The target is a phage tail E family protein from Burkholderiales.

Target sequence: MTDTADTTSATTETSTSTPPALPPHTVTLDTPIQRGSQTVTHVTLRRPLSGELRGLSLASLLQLDVAQLQMLLPRITAPLLTRAEIDQLDPADLVQLGVEVTGFFLTKADRLPLSPTA

Starting minibinder: SPEYIELILRHDLLKIMAAIHKLEKEKRRAPPELKEIYDELIESMKRDLEEYKEEGERLIREGNYEELSRLIREFSRRLIEKVERFRERLRRAA

Modelled complex:
């Protein structure tokens, strides 16, 4: 009975409906992801832990290797995207997510802070 | 290290390409009176992208990573200033 009070975390949906101030490393999707009546329009990436890179090639990720990105992204996206959803991404959105991944291998000072959308 | 500097260049080129794509999408939704402001930035960034790529690849072939680091800093500064000016122009037009 009381367990339905897990409203505190409404959680995944709260992440999906993030306030207008976007977190760092957030991509606004050109082609939003449909989840029934809900739509994911923004995806935030967190910096991967070294264990999460196991089995992946840094060189391949830096070249936006699709298979490598598809393996990494389900581990580090917020909201978490399924492999099926990642496989269905608009190519332009996959590239944008990949660009953010390449930035994790640079220091903040070396990243190009280009956000032209006003 | 040379590998890290080349990573910076590759990341920058990809970032600029992604920014141009976003600008072109935003331009399609922009009011007609703002489209010229978008076009000016888009065209300028495309020229910078071509120059940056050509010069960066040349410096890598020459093994001149000190000049490549200078090129990266110059283009980063140039692009950031262009985007800031673009935002200012949009804000004044609104």
């Amino acid at each position: 009975m009381t367990d339905t009070a897990d409203t505190t975390s409404a959680t995944t949906e709260t992440s999906t409906s993030t306030p207008p101030a976007l977190p760092p490393h957030t991509v606004t999707l050109d082609t939003p992801i449909q989840r029934g009546s809900q739509t994911v329009t923004h995806v935030t990436l967190r910096r991967p832990l070294s264990g999460e890179l196991r089995g992946l090639s840094l060189a391949s990720l830096l070249q936006l290797d699709v298979a490598q990105l598809q393996m990494l992204l389900p581990r580090i996206t917020a909201p978490l995207l399924t492999r099926a959803e990642i496989d269905q991404l608009d190519p332009a959105d996959l590239v944008q997510l990949g660009v953010e991944v390449t930035g994790f291998f640079l220091t903040k000072a070396d990243r190009l802070p280009l956000s032209p959308t006003a | 290290s040379p590998e890290y500097i080349e990573l910076i260049l590759r990341h920058d080129l990809l970032k600029i390409m992604a920014a141009i794509h976003k600008l072109e999408k935003e331009k399609r939704r922009a009011p007609p009176e703002l489209k010229e402001i978008y076009d000016e930035l888009i065209e300028s960034m495309k020229r910078d992208l071509e120059e940056y790529k050509e010069e960066g690849e040349r410096l890598i072939r020459e093994g001149n990573y000190e000049e490549l680091s200078r090129l990266i800093r110059e283009f980063s500064r140039r692009l950031i200033e262009k985007v800031e000016r673009f935002r200012e122009r949009l804000r004044r037009a609104a």

All structures and binding effects described here are computed, and none has been tested in the lab.

## Variant 1: Lys22 and Ile80

Problem: In the starting binder, our first baseline, Lys22 hydrogen-bonds to the backbone of target Thr28, and Ile80 rests on target Leu112 and Pro113. Briefly: what do arginine in place of Lys22 and phenylalanine in place of Ile80 do to binding?

Solution: They impair predicted binding severely, so the baseline stays. No reliable bound structure emerges, leaving no contacts to show which mutation is responsible.

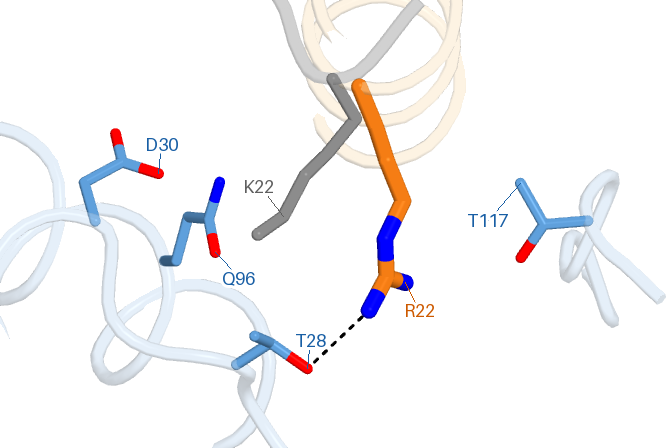
Arginine (orange) in place of binder Lys22 (gray), with target Thr28, Asp30, Gln96 and Thr117 in blue. Only one of the repeated predictions is pictured each time, with dashes for its possible hydrogen bonds; only those that persist from model to model count as bonds in the text.

## Variant 2: Lys22

Problem: Say what asparagine in place of binder Lys22, the hydrogen-bond partner of target Thr28, does to the interaction.

Solution: Nothing notable; the predicted interaction holds, and the baseline is unchanged. Asparagine loses the bond and only grazes target Gln96 and Thr117, while binder Leu23 and Phe86 pick up target Thr117 and Pro116, respectively. The lysine's bond seems either dispensable or easily offset.

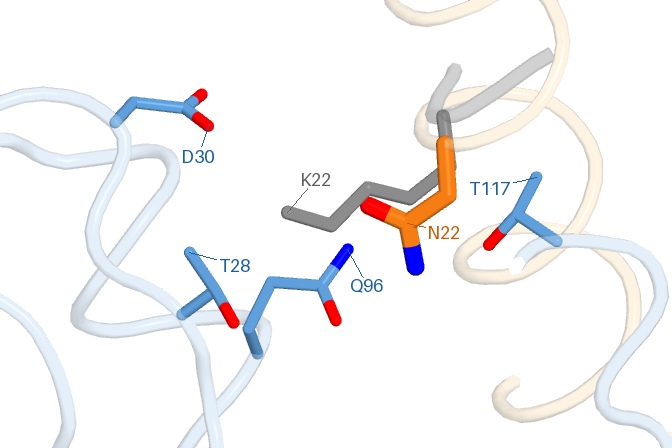
Asparagine in place of binder Lys22, with target Thr28, Asp30, Gln96 and Thr117.

## Variant 3: Leu14

Problem: Binder Leu14, on the first helix, sits against target Leu64 and Val99. Is methionine in place of Leu14 an upgrade?

Solution: No, more of a predicted sidegrade, so leucine stays. Methionine touches the same residues, and its flexible, similarly sized side chain probably suits this greasy patch equally well.

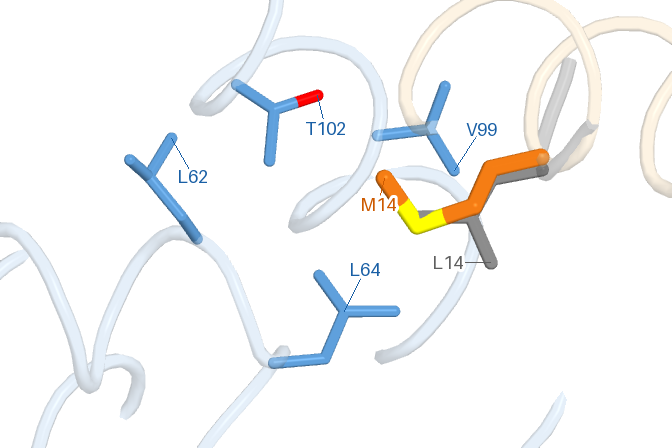
Methionine in place of binder Leu14, with target Leu62, Leu64, Val99 and Thr102.

## Variant 4: Leu7 and His11

Problem: Binder Leu7 touches target Leu62, Phe105 and Leu106, while binder His11 touches that same Leu106 and hydrogen-bonds to target Thr102. How do isoleucine in place of Leu7 and tyrosine in place of His11 affect recognition of the target?

Solution: Predicted recognition improves, and this becomes the baseline. The tyrosine lies across target Val99, Thr102, Gly103, Leu106, Arg111 and Leu112. The isoleucine lets go of target Phe105, and binder Lys15 loses its salt bridge to target Glu100. The ring's broad coverage may outweigh these losses, although neither mutation is tested alone.

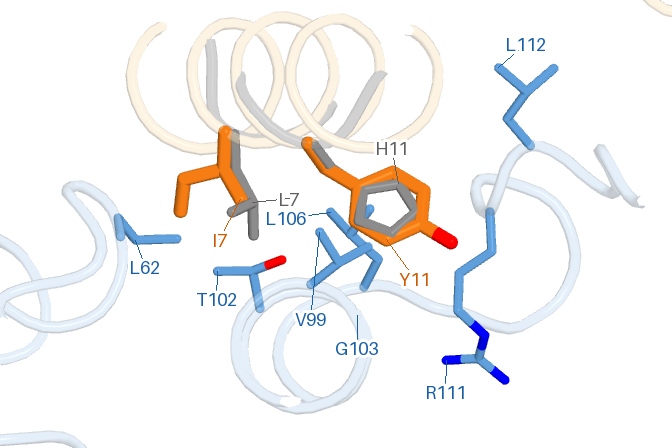
Tyrosine in place of binder His11 and isoleucine in place of Leu7, with the old binder laid onto the new pose beside target Leu62, Val99, Thr102, Leu106 and Leu112.

## Variant 5: Ile8

Problem: Binder Ile8 leans on target Asp110. With methionine in place of Ile8, how well does this binder bind?

Solution: Better than before, by prediction, so methionine joins the baseline. It still touches target Asp110, while binder Tyr11 slips off target Val99. An unbranched side chain may sit more comfortably in the helix, but the contacts themselves don't explain the gain.

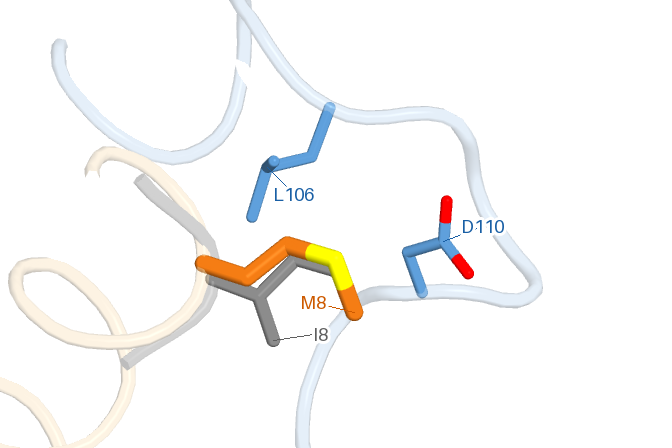
Methionine in place of binder Ile8, with target Leu106 and Asp110.

## Variant 6: Leu14 and Leu23

Problem: Binder Leu14 now touches target Leu64, and binder Leu23 rests on target Pro116. Briefly: what do valine in place of Leu14 and phenylalanine in place of Leu23 mean for binding?

Solution: They sharply impair predicted binding, and neither is kept. Valine reaches target Leu64 and Val99, but phenylalanine finds no lasting partner. Binder Ala19 and Glu26 also lose target Pro116 and Thr117, respectively. A disturbed grip on that target loop could be to blame, as could valine's poor fit in helices.

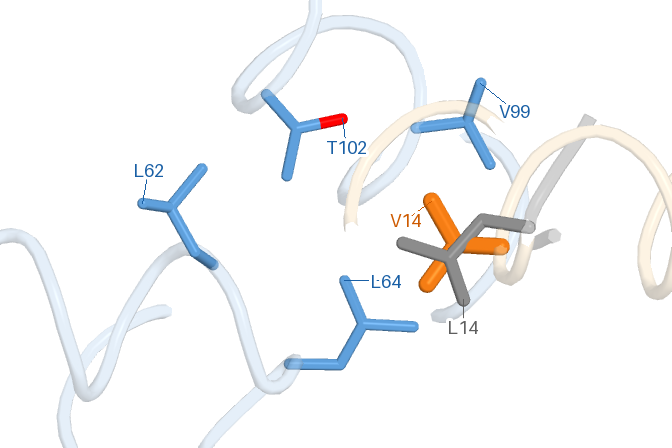
Valine in place of binder Leu14, with target Leu62, Leu64, Val99 and Thr102.

## Variant 7: Glu6 and Leu14

Problem: Binder Glu6 has no stable contact with the target, while binder Leu14 meets target Leu64. Say what methionine in place of Glu6 and phenylalanine in place of Leu14 do to the interaction.

Solution: They loosen the modelled interaction, so the baseline stands. Methionine remains unengaged, and phenylalanine touches target Leu64 and Val99. Binder Lys15 regains its salt bridge to target Glu100, while binder Lys25 loses its own to target Asp30. The ring may be too bulky, though these mixed changes give no clear explanation.

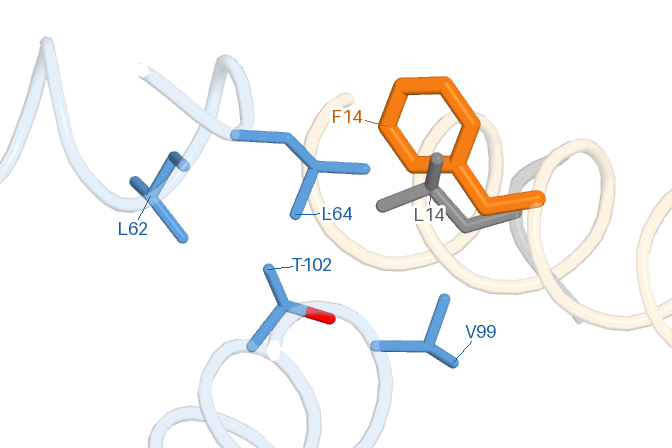
Phenylalanine in place of binder Leu14, with target Leu62, Leu64, Val99 and Thr102.

## Variant 8: Arg10 and His21

Problem: Binder Arg10 lies against target Leu62, and binder His21 touches target Ala92 and hydrogen-bonds to target Asp30. Is alanine in place of Arg10, together with phenylalanine in place of His21, an upgrade?

Solution: Yes, a predicted upgrade, and both enter the baseline. Phenylalanine settles onto target Pro91, Ala92 and Val95. Alanine only skims target Leu61 and Leu62, and binder Leu9 and Leu13 take over from Ile7 against that Leu62. Binder Leu14 leaves target Leu64. A nonpolar ring plausibly suits its nonpolar patch, and removing arginine may let the helix reseat, but the credit can't be divided.

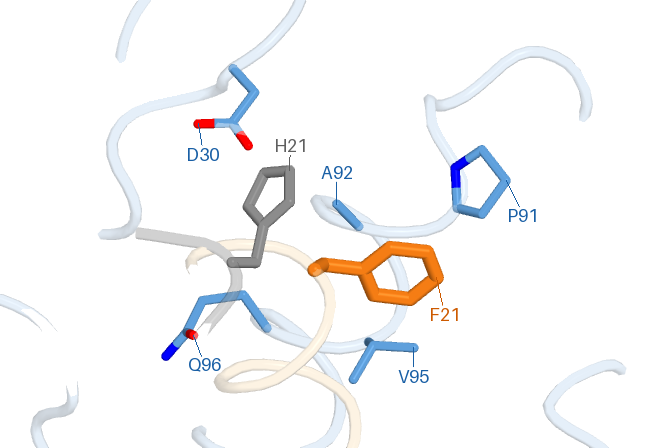
Phenylalanine in place of binder His21, with target Asp30, Pro91, Ala92 and Val95.

## Variant 9: Glu6 and Leu9

Problem: Binder Glu6 now brushes target Leu58 and Leu62, and binder Leu9 presses on the latter. Can you help me understand how methionine in place of Glu6 and alanine in place of Leu9 affect recognition?

Solution: Predicted recognition suffers badly, and both are dropped. The binder can't be placed with confidence. Trimming its Leu9 may remove useful hydrophobic contact, but that remains a guess.

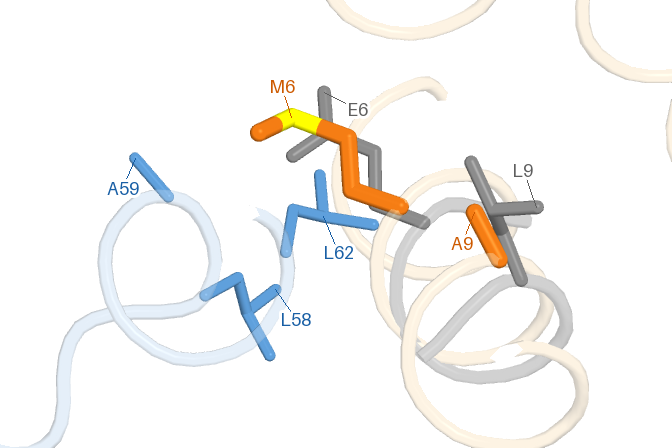
Methionine in place of binder Glu6 and alanine in place of Leu9, with target Leu58, Ala59 and Leu62.

## Variant 10: Asp12

Problem: Binder Asp12 sits against target Leu112. With leucine in place of Asp12, how well does this binder bind?

Solution: It is expected to bind less well, so aspartate stays. The new leucine hardly reaches target Leu112. Binder Tyr11 and Lys15 gain hydrogen bonds to that residue's backbone, but binder Lys15 and Ala19 lose target Leu114. The target loop seems to settle less favorably, so a greasy neighbor doesn't always call for a greasy partner.

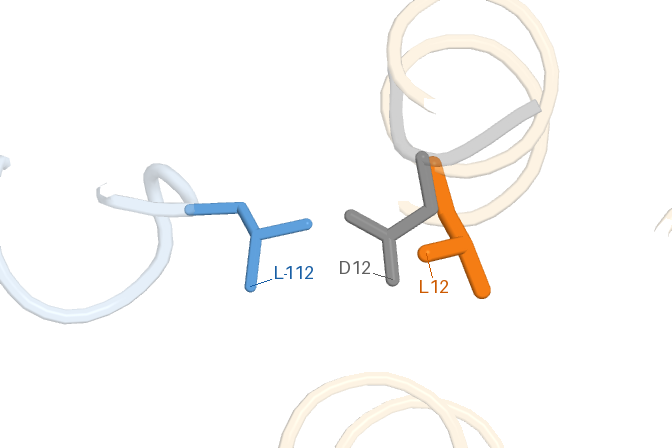
Leucine in place of binder Asp12, with target Leu112.

## Variant 11: Ile16 and Ala18

Problem: Binder Ile16 lightly touches target Leu112 and Leu114, and binder Ala18 just reaches target Val95, Gln96 and Val99. Briefly: what happens to binding with methionine in place of Ile16 and glutamine in place of Ala18?

Solution: Predicted binding is greatly impaired, and the baseline holds. There is no trustworthy complex to inspect. Glutamine might crowd the target helix where alanine fits, but methionine could also contribute.

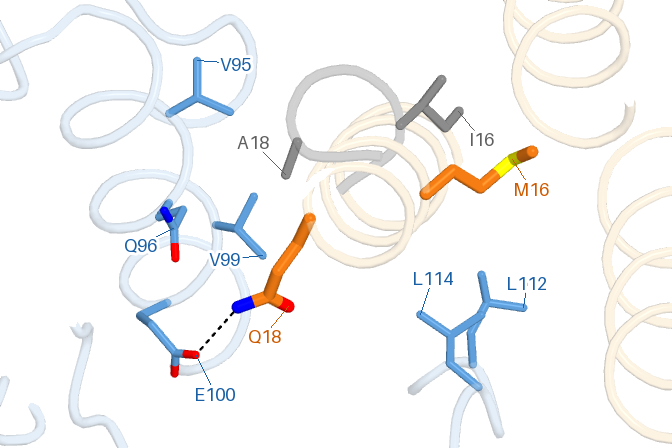
Glutamine in place of binder Ala18 and methionine in place of Ile16, with target Val95, Gln96, Val99, Leu112 and Leu114.

## Variant 12: Leu14 and Arg87

Problem: Binder Leu14 now rests on target Val95 and Gly98. Arg87, on the binder's third helix, hydrogen-bonds to the backbone of target Ser115. Say what valine in place of Leu14 and methionine in place of Arg87 do to the interaction.

Solution: They loosen the predicted interaction drastically and are discarded. Valine meets target Leu64, Gly98 and Val99, while binder Leu9 and Leu13 come away from target Leu62. Methionine's side chain cannot donate arginine's hydrogen bond and merely grazes target Thr117. Either disruption could matter.

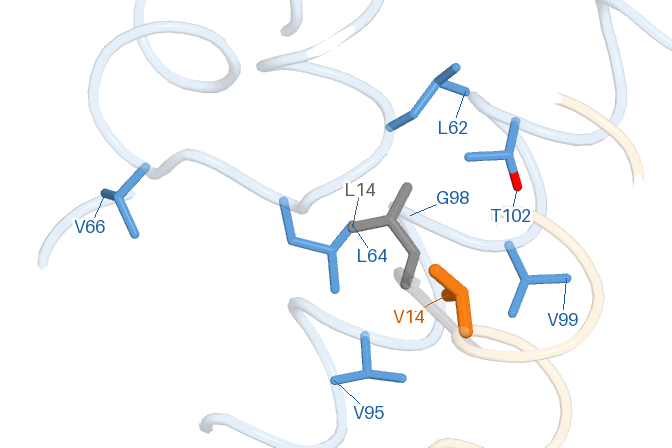
Valine in place of binder Leu14, with target Leu64, Val95, Gly98 and Val99.

## Variant 13: Glu6 and Val83

Problem: Binder Glu6 skims target Leu58 and Leu62, and binder Val83 nestles against target Leu114 and Pro116. Is methionine in place of Glu6, plus histidine in place of Val83, an upgrade?

Solution: No, a large predicted downgrade, so neither stays. Methionine engages target Leu58, but histidine holds onto nothing in the target. Binder Tyr4 also loses its hydrogen bonds to target Thr107 and Asp110. A larger, more polar side chain may fit poorly in valine's nonpolar niche, though its effect isn't isolated.

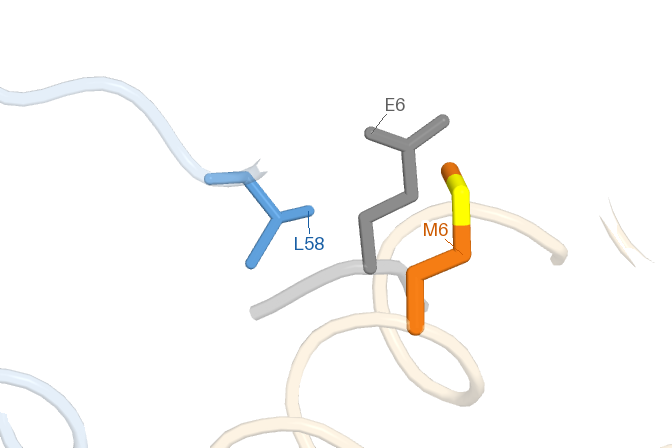
Methionine in place of binder Glu6, with target Leu58.

## Variant 14: Glu6 and Asp12

Problem: Binder Glu6 sits at the edge of target Leu58 and Leu62, and binder Asp12 touches target Leu112. I wonder how methionine in place of Glu6 and asparagine in place of Asp12 affect recognition.

Solution: Modelled recognition suffers, and the baseline remains. Methionine again meets target Leu58, asparagine makes no persistent contact, and binder Leu13 and Lys53 lose target Leu64. Both replacements for binder Asp12 remove its charge and weaken its contact, hinting that the carboxylate matters, though methionine may share the blame here.

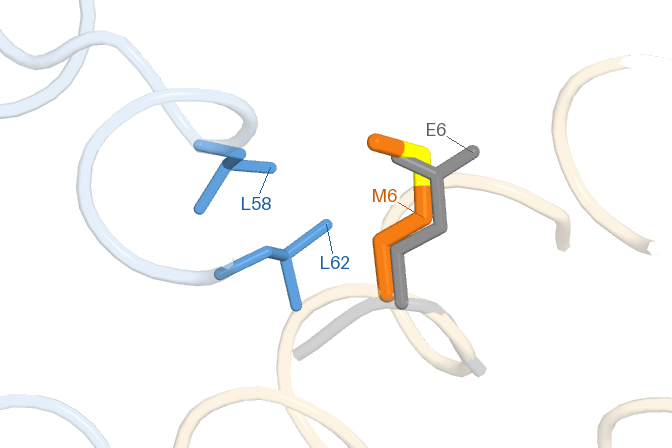
Methionine in place of binder Glu6, with target Leu58 and Leu62.

## Variant 15: Leu14

Problem: Binder Leu14 lies against target Val95 and Gly98. With phenylalanine in place of Leu14 as the only mutation, how well does this binder bind?

Solution: Far less well, by prediction, so leucine stays. No dependable binding arrangement appears. Since methionine is tolerated on an earlier baseline and phenylalanine also features in variant 7's decline, a rigid ring is probably too bulky here.

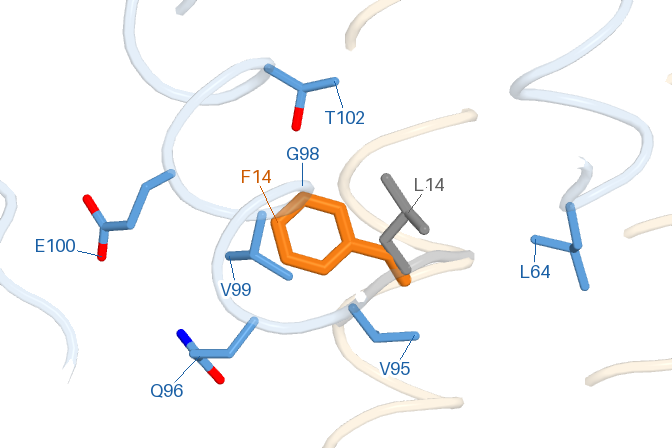
Phenylalanine in place of binder Leu14, laid onto the earlier design's pose beside target Leu64, Val95, Gly98 and Val99.

## Variant 16: Ile80 and Arg87

Problem: Binder Ile80 touches target Leu112 and Pro113, and binder Arg87 hydrogen-bonds to the backbone of target Ser115. Briefly: what do proline in place of Ile80 and phenylalanine in place of Arg87 do to binding?

Solution: They impair predicted binding severely, and neither is kept. Proline touches target Pro113 and Leu114, and phenylalanine trades the hydrogen bond for contact with target Pro116. Binder Leu49 and Lys53 lose target Leu64 and Gln63, respectively. Proline may distort the third helix, and the missing bond may add to the cost.

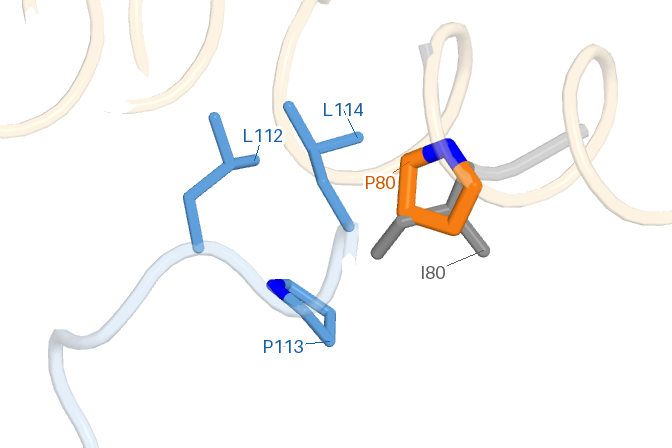
Proline in place of binder Ile80, with target Leu112, Pro113 and Leu114.

## What the target wants

The best design is variant 8, predicted to bind far better than the start. It carries isoleucine in place of Leu7, methionine in place of Ile8, alanine in place of Arg10, tyrosine in place of His11 and phenylalanine in place of His21.

Final sequence: SPEYIEIMLAYDLLKIMAAIFKLEKEKRRAPPELKEIYDELIESMKRDLEEYKEEGERLIREGNYEELSRLIREFSRRLIEKVERFRERLRRAA

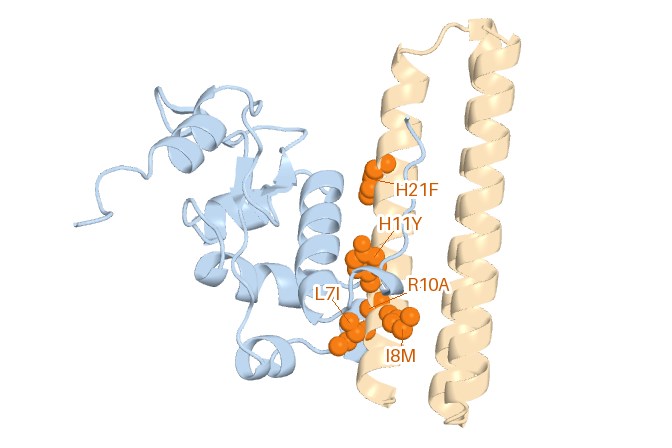
The final complex, with the target pale blue, the binder pale orange and side chains that differ from the start as orange spheres.

The predictions favor a largely hydrophobic face on the binder's first helix. Its aromatic Tyr11 spans the target's helix and loop between Val99 and Leu112, and its Phe21 covers target Pro91, Ala92 and Val95. These arrive alongside binder Ile7 and the small Ala10, respectively, so only Met8 has a benefit shown on its own. Binder Leu9 and Leu13 cover target Leu62, and position 14 seems to suit a medium-sized nonpolar side chain such as leucine.

Along the target loop from Leu112 to Thr117, the predictions favor keeping the binder's Asp12, its aliphatic Leu23, Ile80 and Val83, and its hydrogen-bonding Arg87. The best design also retains polar links from binder Tyr4 to target Thr107 and Asp110, and from binder Lys25 to target Asp30.

The clearest things to avoid in the binder are phenylalanine at 14 and leucine at 12, each predicted to hurt on its own. With less certainty, because the mutations come in pairs, the predictions also disfavor shrinking Leu9 or Leu14, enlarging Ala18, placing rings at 23, 80 or 83, and giving up Arg87.